The target is a CxxC motif-containing protein from Bacillota.

Target sequence: METKNYTCIVCPLSCQIALSIDNDEIIQVTGNTCRRGEEFARNEYKNPVRTLTTVVSLQNSEYRCLPVISDGSISKDKLMECLEFLKNIKVSAPVSGGDVIVEDILSTGVNIIAAKTIK

Starting nanobody, numbered sequentially along its chain: EVQLLESGGGEVQPGGSLRLSCAASGFTVSDYLMSWYRQAPGKQREWVSVIDTDGVTSYAESVKGRFTISRDNAKNTLYLQMSSLRAEDTAVYYCAKYSRLPVKIIRPYWGQGTLVTVKP

In silico complex, binder last:
Amino acid sequence: METKNYTCIVCPLSCQIALSIDNDEIIQVTGNTCRRGEEFARNEYKNPVRTLTTVVSLQNSEYRCLPVISDGSISKDKLMECLEFLKNIKVSAPVSGGDVIVEDILSTGVNIIAAKTIK
Amino acid sequence: EVQLLESGGGEVQPGGSLRLSCAASGFTVSDYLMSWYRQAPGKQREWVSVIDTDGVTSYAESVKGRFTISRDNAKNTLYLQMSSLRAEDTAVYYCAKYSRLPVKIIRPYWGQGTLVTVKP
């Protein structure tokens, strides 16, 4: 048995929700104030995804890095691989916010886009 | 016309080694970001390694220390040297070509794949 803890983002209360897990099954959910909080924690455990935010190398600018963000959610277990891949990405200014930098990063179905305009 | 032809796959015992090759035509390998991906039966394709135009490499955590990506510009060929192979490395391995750097990256162009089987 193990316990996984989550901070609920569904409402302003930001409940601290604890999941008790046995054999990869959720057997108990505590700490939620409402059912939406329980649903959030169950979904987060079953299918953990995150928005990726990081920087990539920028050329032809006084700035050396370009902030980038994913345009969707990426599986949590793929985040480190995405970060490793992005170490190899070089982008040349000018860049407009929203420009696609990497299409379908690592076959995730998610794009990496510029988070900022840099002339 | 751009073509990628993978070879070097086969059967190997756990702990063994193989070297995969990806012969490229229609473009110069060293001008592009190049990667290896793999797809095990019933699983999604996953990234293995990348090499950029400056020769800087990166690897998926599951293969770090065991796999080495490289290229031979004279032969216009990308390689993946695999060692300490495990059963979970069994997959079809694909070579992939990306856009020329520095540039916006478009969806990778795939080769046909070569099968690697690690028998227990």

Every structure and binding outcome here comes from computation rather than experiment.

## Trial 1: R100F

Problem: Binder R100, in CDR3, has no lasting contact with the target. Does the R100F variant lose affinity?

Solution: No, it is predicted to gain affinity, and it becomes the reference, the best design so far on which each new trial builds. F100 finds no steady partner either, so the contacts do not explain the gain.

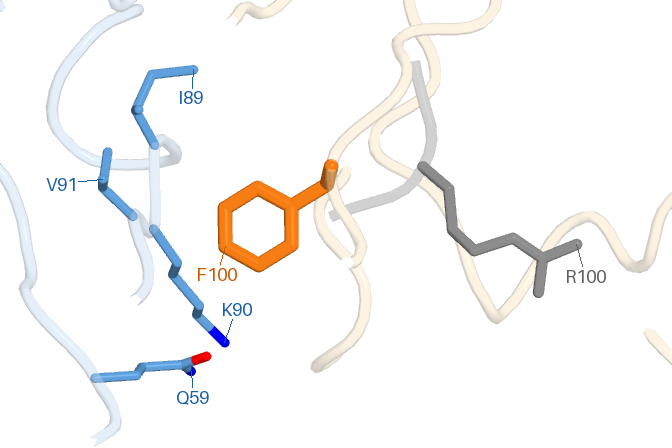
R100F, with the old side chain in gray, the new one in orange, and target Q59, I89, K90 and V91 in blue. Dashes in these pictures mark polar contacts in a single prediction; the text counts only contacts that most of the models share.

## Trial 2: D52N+D54E

Problem: In the binder's CDR2, D52 grazes target N88 and K90, while D54 forms a salt bridge with that lysine. After D52N+D54E, how well does this binder bind?

Solution: Less well than the reference, the prediction says. N52 rests against target N88 and E54 keeps the salt bridge, but binder V56 loses its backbone hydrogen bond to N88. That loss may be the cause, though it cannot be pinned on either replacement.

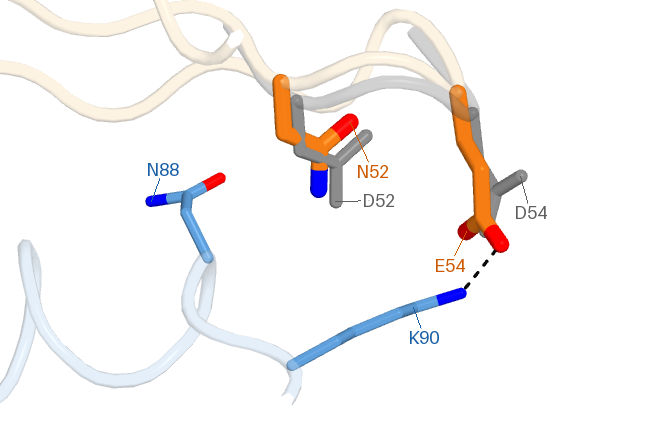
D52N+D54E beside target N88 and K90.

## Trial 3: K104V

Problem: Binder K104, in CDR3, only brushes target V100 and I101. Does K104V strengthen binding?

Solution: No, predicted binding gets weaker. Valine makes the same faint contacts, so they offer no explanation, although the lost positive charge could matter.

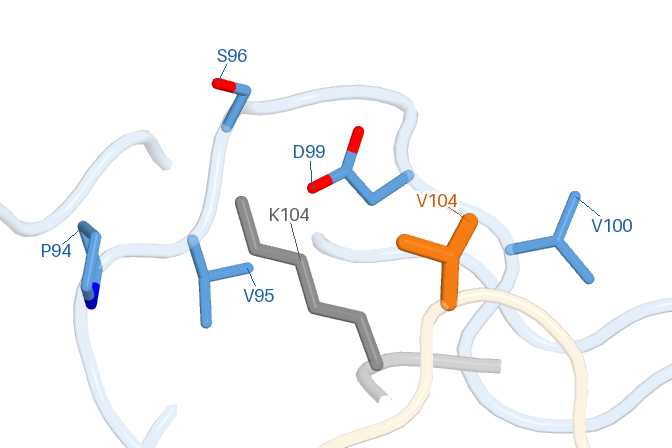
K104V with target P94, V95, S96, D99 and V100.

## Trial 4: V50F+D52N

Problem: In the binder's CDR2, V50 lies against target F85 and N88, and D52 grazes target N88 and K90. Does the V50F+D52N variant lose affinity?

Solution: No, modelled affinity rises, and both replacements enter the reference. F50 spans target E84, F85 and L106, while N52 hydrogen-bonds to target N88. The binder shifts, and its framework residues R45 and W47 gain backbone hydrogen bonds to target S107. These additions seem to outweigh the losses, which include D54's salt bridge to target K90 and V56's hydrogen bond to target N88.

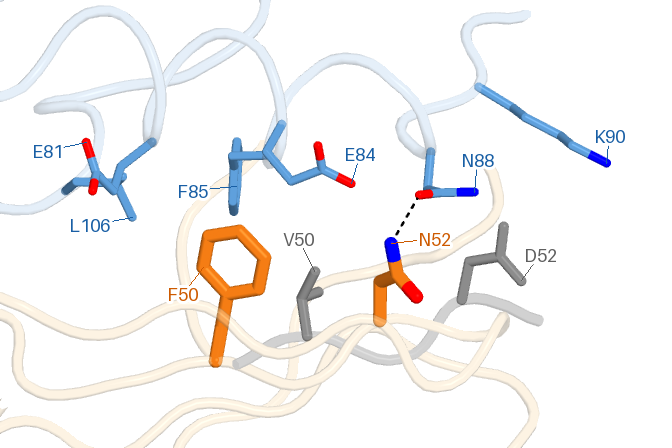
V50F+D52N among target E84, F85, N88, K90 and L106.

## Trial 5: F50V+K104G

Problem: Binder F50 covers target E84, F85 and L106, while K104 skims target D99, V100 and I101. After F50V+K104G, how well does the nanobody bind?

Solution: It is expected to bind less well than the reference. V50 returns to target F85 and N88, the pose moves, and the hydrogen bonds to target S107 vanish, along with N52's bond to target N88. G104 makes only glancing contacts. Losing the ring plausibly hurts, but a more flexible CDR3 could contribute too.

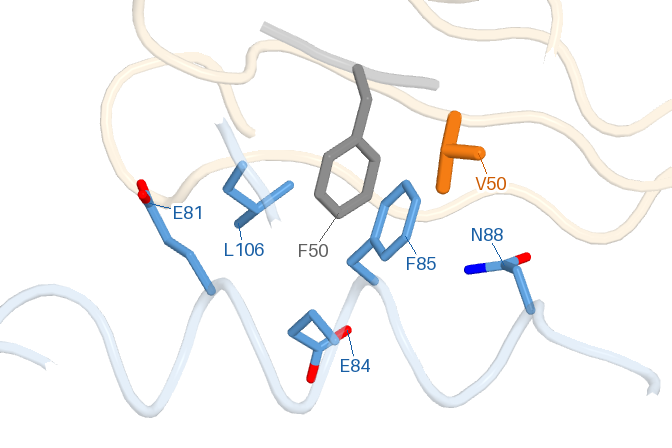
F50V with target E81, E84, F85, N88 and L106.

## Trial 6: F50R

Problem: Binder F50 touches the target's acidic E84 as well as its hydrophobic F85 and L106. Does F50R strengthen binding?

Solution: No, predicted binding gets far weaker. The binder cannot be placed reliably, so there are no new contacts to read. Burying a charge against the two hydrophobic residues probably costs more than pairing with the glutamate could repay.

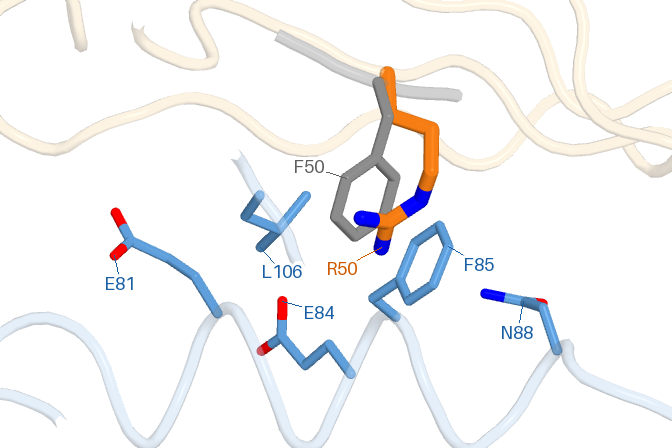
F50R shown with target E81, E84, F85, N88 and L106.

## Trial 7: Y98F

Problem: Binder Y98, in CDR3, leans on target F85. Does the Y98F variant lose affinity?

Solution: No, computed affinity is about the same, and the reference keeps Y98. Phenylalanine maintains the contact, suggesting that the tyrosine hydroxyl adds little.

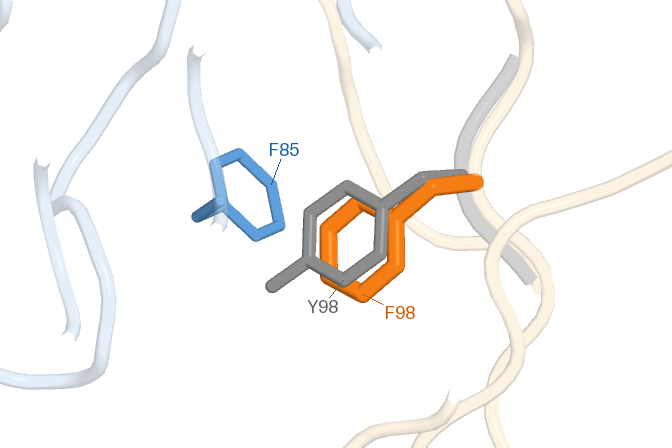
Y98F next to target F85.

## Trial 8: N52I+I106Y

Problem: Binder N52 hydrogen-bonds to target N88. In CDR3, I106 nestles against target I89 and V102 and pairs its backbone with that of target I101. After N52I+I106Y, how well does this binder bind?

Solution: Far less well than the reference, by prediction. I52 still touches target N88 but cannot make the side-chain hydrogen bond. Y106 keeps the old contacts and adds others, including hydrogen bonds to the target backbone at K90 and E103. The lost amide, crowding by the tyrosine, or both may be responsible.

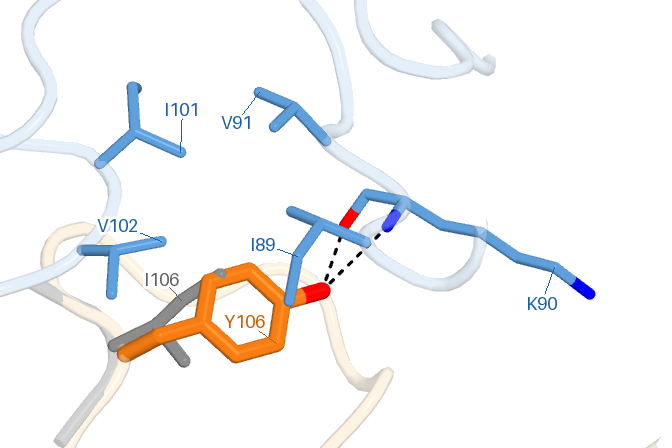
I106Y with target I89, K90, V91, I101 and V102.

## Trial 9: F50L

Problem: Binder F50 lies across target E84, F85 and L106. Does F50L, which keeps the position hydrophobic, strengthen binding?

Solution: No, modelled binding is far weaker. Like valine, leucine settles on target F85 and N88, and the framework's hydrogen bonds to target S107 disappear. This lone replacement suggests that the site needs the ring's size and flat shape as well as its hydrophobicity.

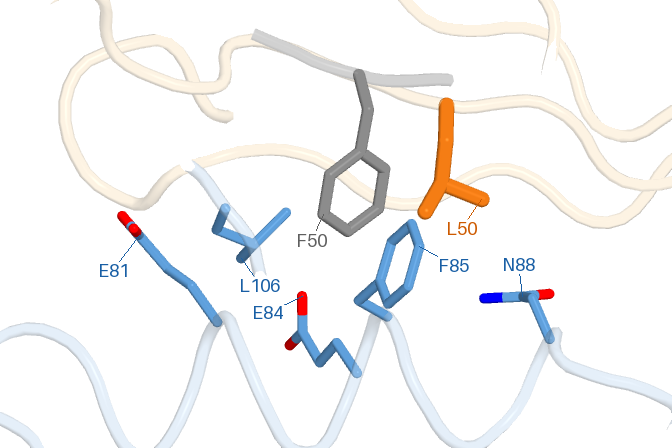
F50L among target E81, E84, F85, N88 and L106.

## Trial 10: Y98M+P102Y

Problem: In the binder's CDR3, Y98 sits against target F85 and P102 just reaches target S92. Does the Y98M+P102Y variant lose affinity?

Solution: Yes, predicted affinity drops. M98 still meets target F85, while Y102 has no stable partner. Losing either the aromatic contact or proline's stiffening of the loop could account for it.

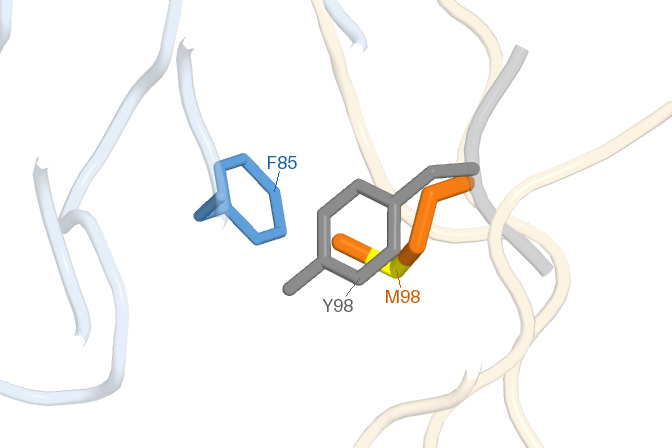
Y98M beside target F85.

## Trial 11: F100D+K104Y

Problem: Binder F100 now brushes target K90, and K104 lightly touches target D99, V100 and I101. After F100D+K104Y, how well does the nanobody bind?

Solution: It is expected to bind less well than the reference. D100 grazes target K90 without forming a salt bridge, and Y104 skims target P94, V100 and I101. Such marginal contacts leave the decline unexplained.

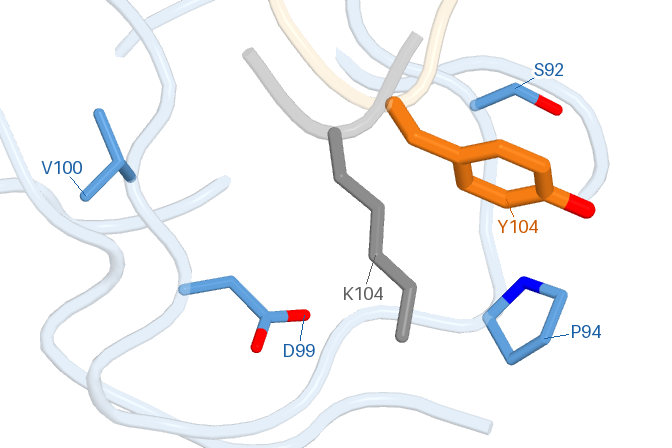
K104Y with target S92, P94, D99 and V100.

## Trial 12: D54T

Problem: In the reference, binder D54 has only a faint contact with target N88. Does D54T strengthen binding?

Solution: No, predicted binding stays about the same, and D54 is retained. T54 makes no consistent contact, and with the salt bridge already gone there was probably little to lose.

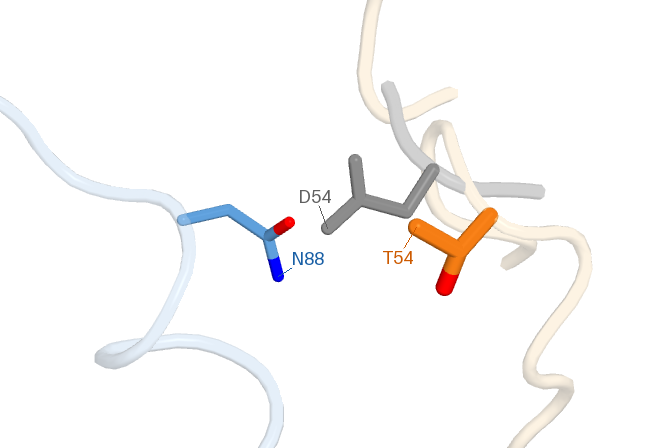
D54T with target N88.

## Trial 13: F50V+F100R

Problem: Binder F50 covers target E84, F85 and L106, and F100 grazes target K90. Does F50V+F100R, which restores both starting residues, cost affinity?

Solution: Yes, computed affinity falls. V50 goes back to target F85 and N88, and R100 has no lasting contact. The shifted pose recovers D54's salt bridge to target K90, but loses the hydrogen bonds from W47 to target S107 and from N52 to target N88. The F50 ring may support those bonds, though either reversal could contribute to the fall.

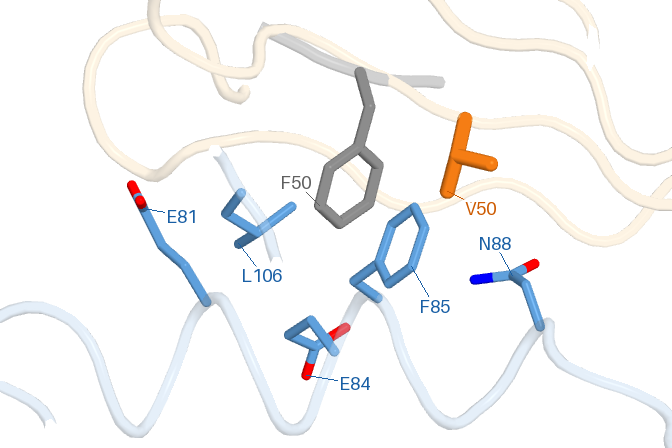
F50V alongside target E81, E84, F85, N88 and L106.

## Trial 14: T53G

Problem: Binder T53, in CDR2, scarcely reaches target N88. After T53G, how well does this binder bind?

Solution: About as well as before, in the prediction, so the reference stands. G53 has no steady partner, while binder L33, in CDR1, picks up contact with target N88. The threonine side chain appears dispensable.

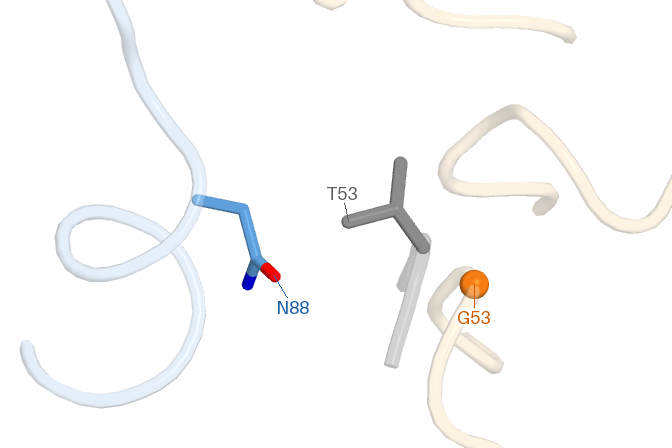
T53G with target N88.

## Trial 15: Y98E

Problem: Binder Y98 rests on target F85. Does Y98E strengthen binding?

Solution: No, modelled binding gets weaker. E98 still touches target F85, but a carboxylate is probably a poor neighbor for that nonpolar ring. Binder F50 also loses target L106 and the hydrogen bonds to target S107 break, although framework Y37 gains contact with both residues.

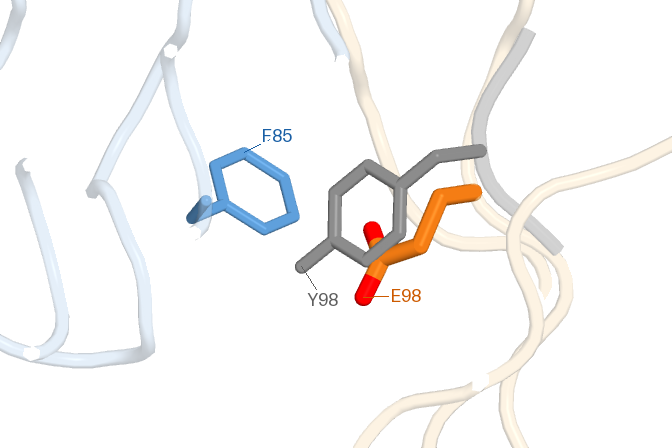
Y98E next to target F85.

## Trial 16: Y59R+P102D

Problem: Binder Y59, in CDR2, brushes target E81, and P102 grazes target S92. Does the Y59R+P102D variant lose affinity?

Solution: No, predicted affinity is roughly preserved, and the reference is unchanged. Both new residues keep the same light contacts. R59 forms no salt bridge with target E81, and binder K64 loses its own. Both sites may be tolerant, or their effects may cancel.

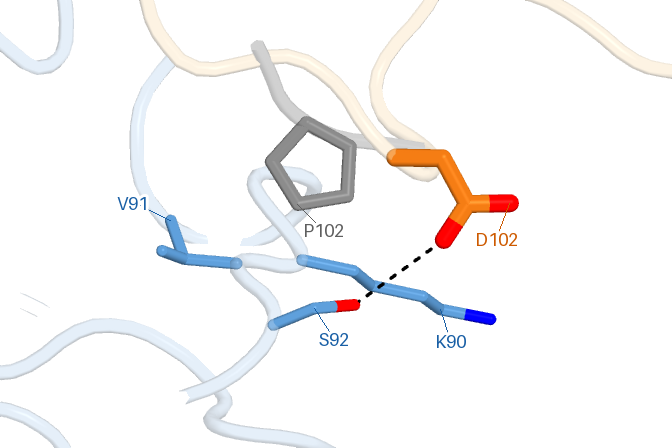
P102D with target K90, V91 and S92.

## Trial 17: D54E+V56D

Problem: In the binder's CDR2, D54 skims target N88 and V56 lies against target E84. After D54E+V56D, how well does the nanobody bind?

Solution: It is predicted to bind far better, and it becomes the reference. Neither new residue holds a steady contact. Elsewhere, binder L33 gains target N88 and Y37 gains target L106 and S107, while F50 loses target L106 and the hydrogen bonds to S107 go.

Much the same rearrangement accompanies the decline with Y98E, so the contacts do not explain this gain. Neither replacement is tested alone, so the credit belongs to the pair.

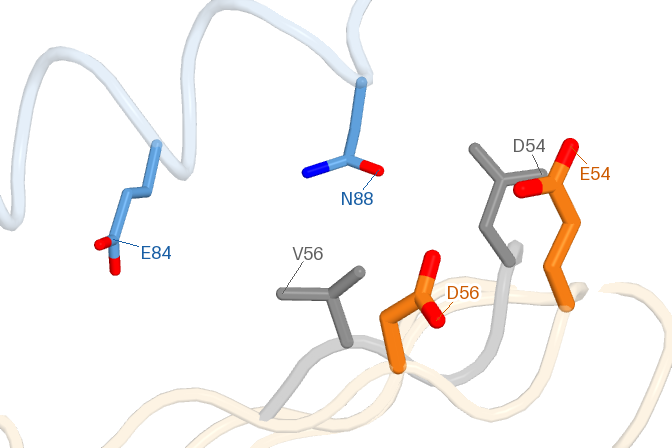
D54E+V56D with target E84 and N88.

## Trial 18: Y59K+R107H

Problem: Binder Y59 grazes target E81, while R107, in CDR3, lies along target E103 and forms a salt bridge with it. Does Y59K+R107H strengthen binding?

Solution: No, computed binding gets weaker. K59 keeps its faint contact, but H107 hardly reaches target E103. Histidine is shorter and mostly uncharged, making the lost salt bridge a likely cause, though K59 may contribute.

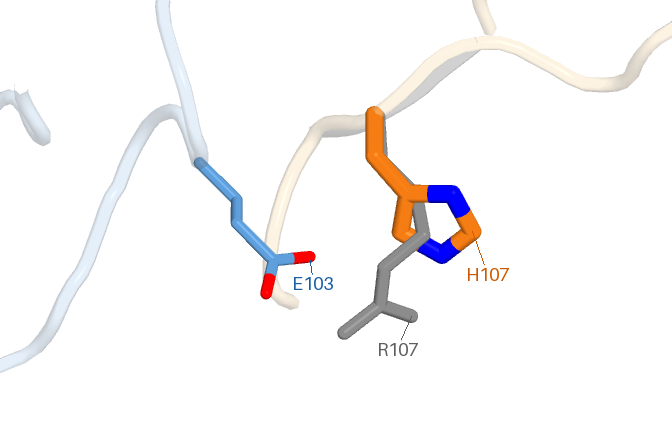
R107H beside target E103.

## Trial 19: Y98A+I105W

Problem: In the binder's CDR3, Y98 leans on target F85, and I105 brushes target V100, I101 and E103. Does the Y98A+I105W variant lose affinity?

Solution: Yes, the predicted loss is large, and no dependable binding geometry emerges. Alanine removes the ring that meets target F85, and tryptophan may disturb the neighboring backbone pairing, but the two effects cannot be separated.

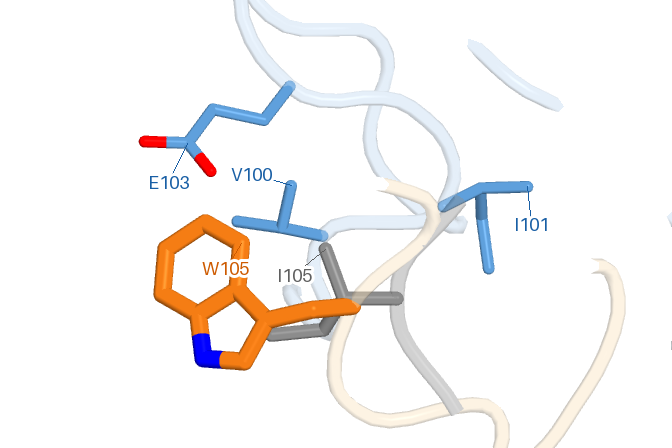
I105W with target V100, I101 and E103.

## What the predictions favor

The best design comes from trial 17. It carries V50F+D52N+D54E+V56D+R100F and is predicted to bind far better than the start, with a confidently modelled interface.

Final sequence: EVQLLESGGGEVQPGGSLRLSCAASGFTVSDYLMSWYRQAPGKQREWVSFINTEGDTSYAESVKGRFTISRDNAKNTLYLQMSSLRAEDTAVYYCAKYSFLPVKIIRPYWGQGTLVTVKP

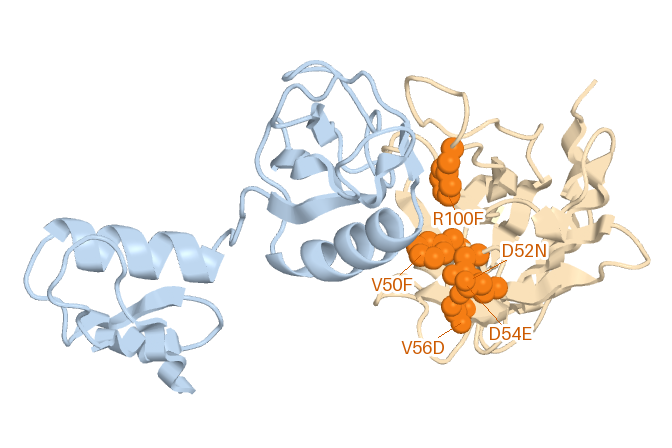
The whole final complex, with the target in pale blue, the binder in pale orange and the side chains that differ from the start as orange spheres.

On the target's helix, the predictions favor aromatic rings around F85: phenylalanine at binder position 50, and tyrosine or phenylalanine at 98. Binder N52 and S58 supply hydrogen bonds to target N88 and E84, respectively. Binder L33 adds to the cover of target F85, while framework Y37 and W47 meet target L106.

Along the target's loops, the favored design sets binder I106 against target I89 and V102, with its backbone paired to target I101 and E103, and keeps R107 for the salt bridge to that glutamate. Hydrophobic binder residues F100 and L101 end up along the target stretch from N88 to S92. The predictions also favor the binder's K104 and its acidic E54 and D56 pair, for reasons the contacts do not reveal.

They argue most clearly against arginine or leucine at binder position 50, and also against glutamate at 98 and valine at 104. N52I+I106Y and Y98A+I105W are strongly disfavored as pairs, which suggests caution about adding bulk to CDR3 while removing a group that meets the target's helix.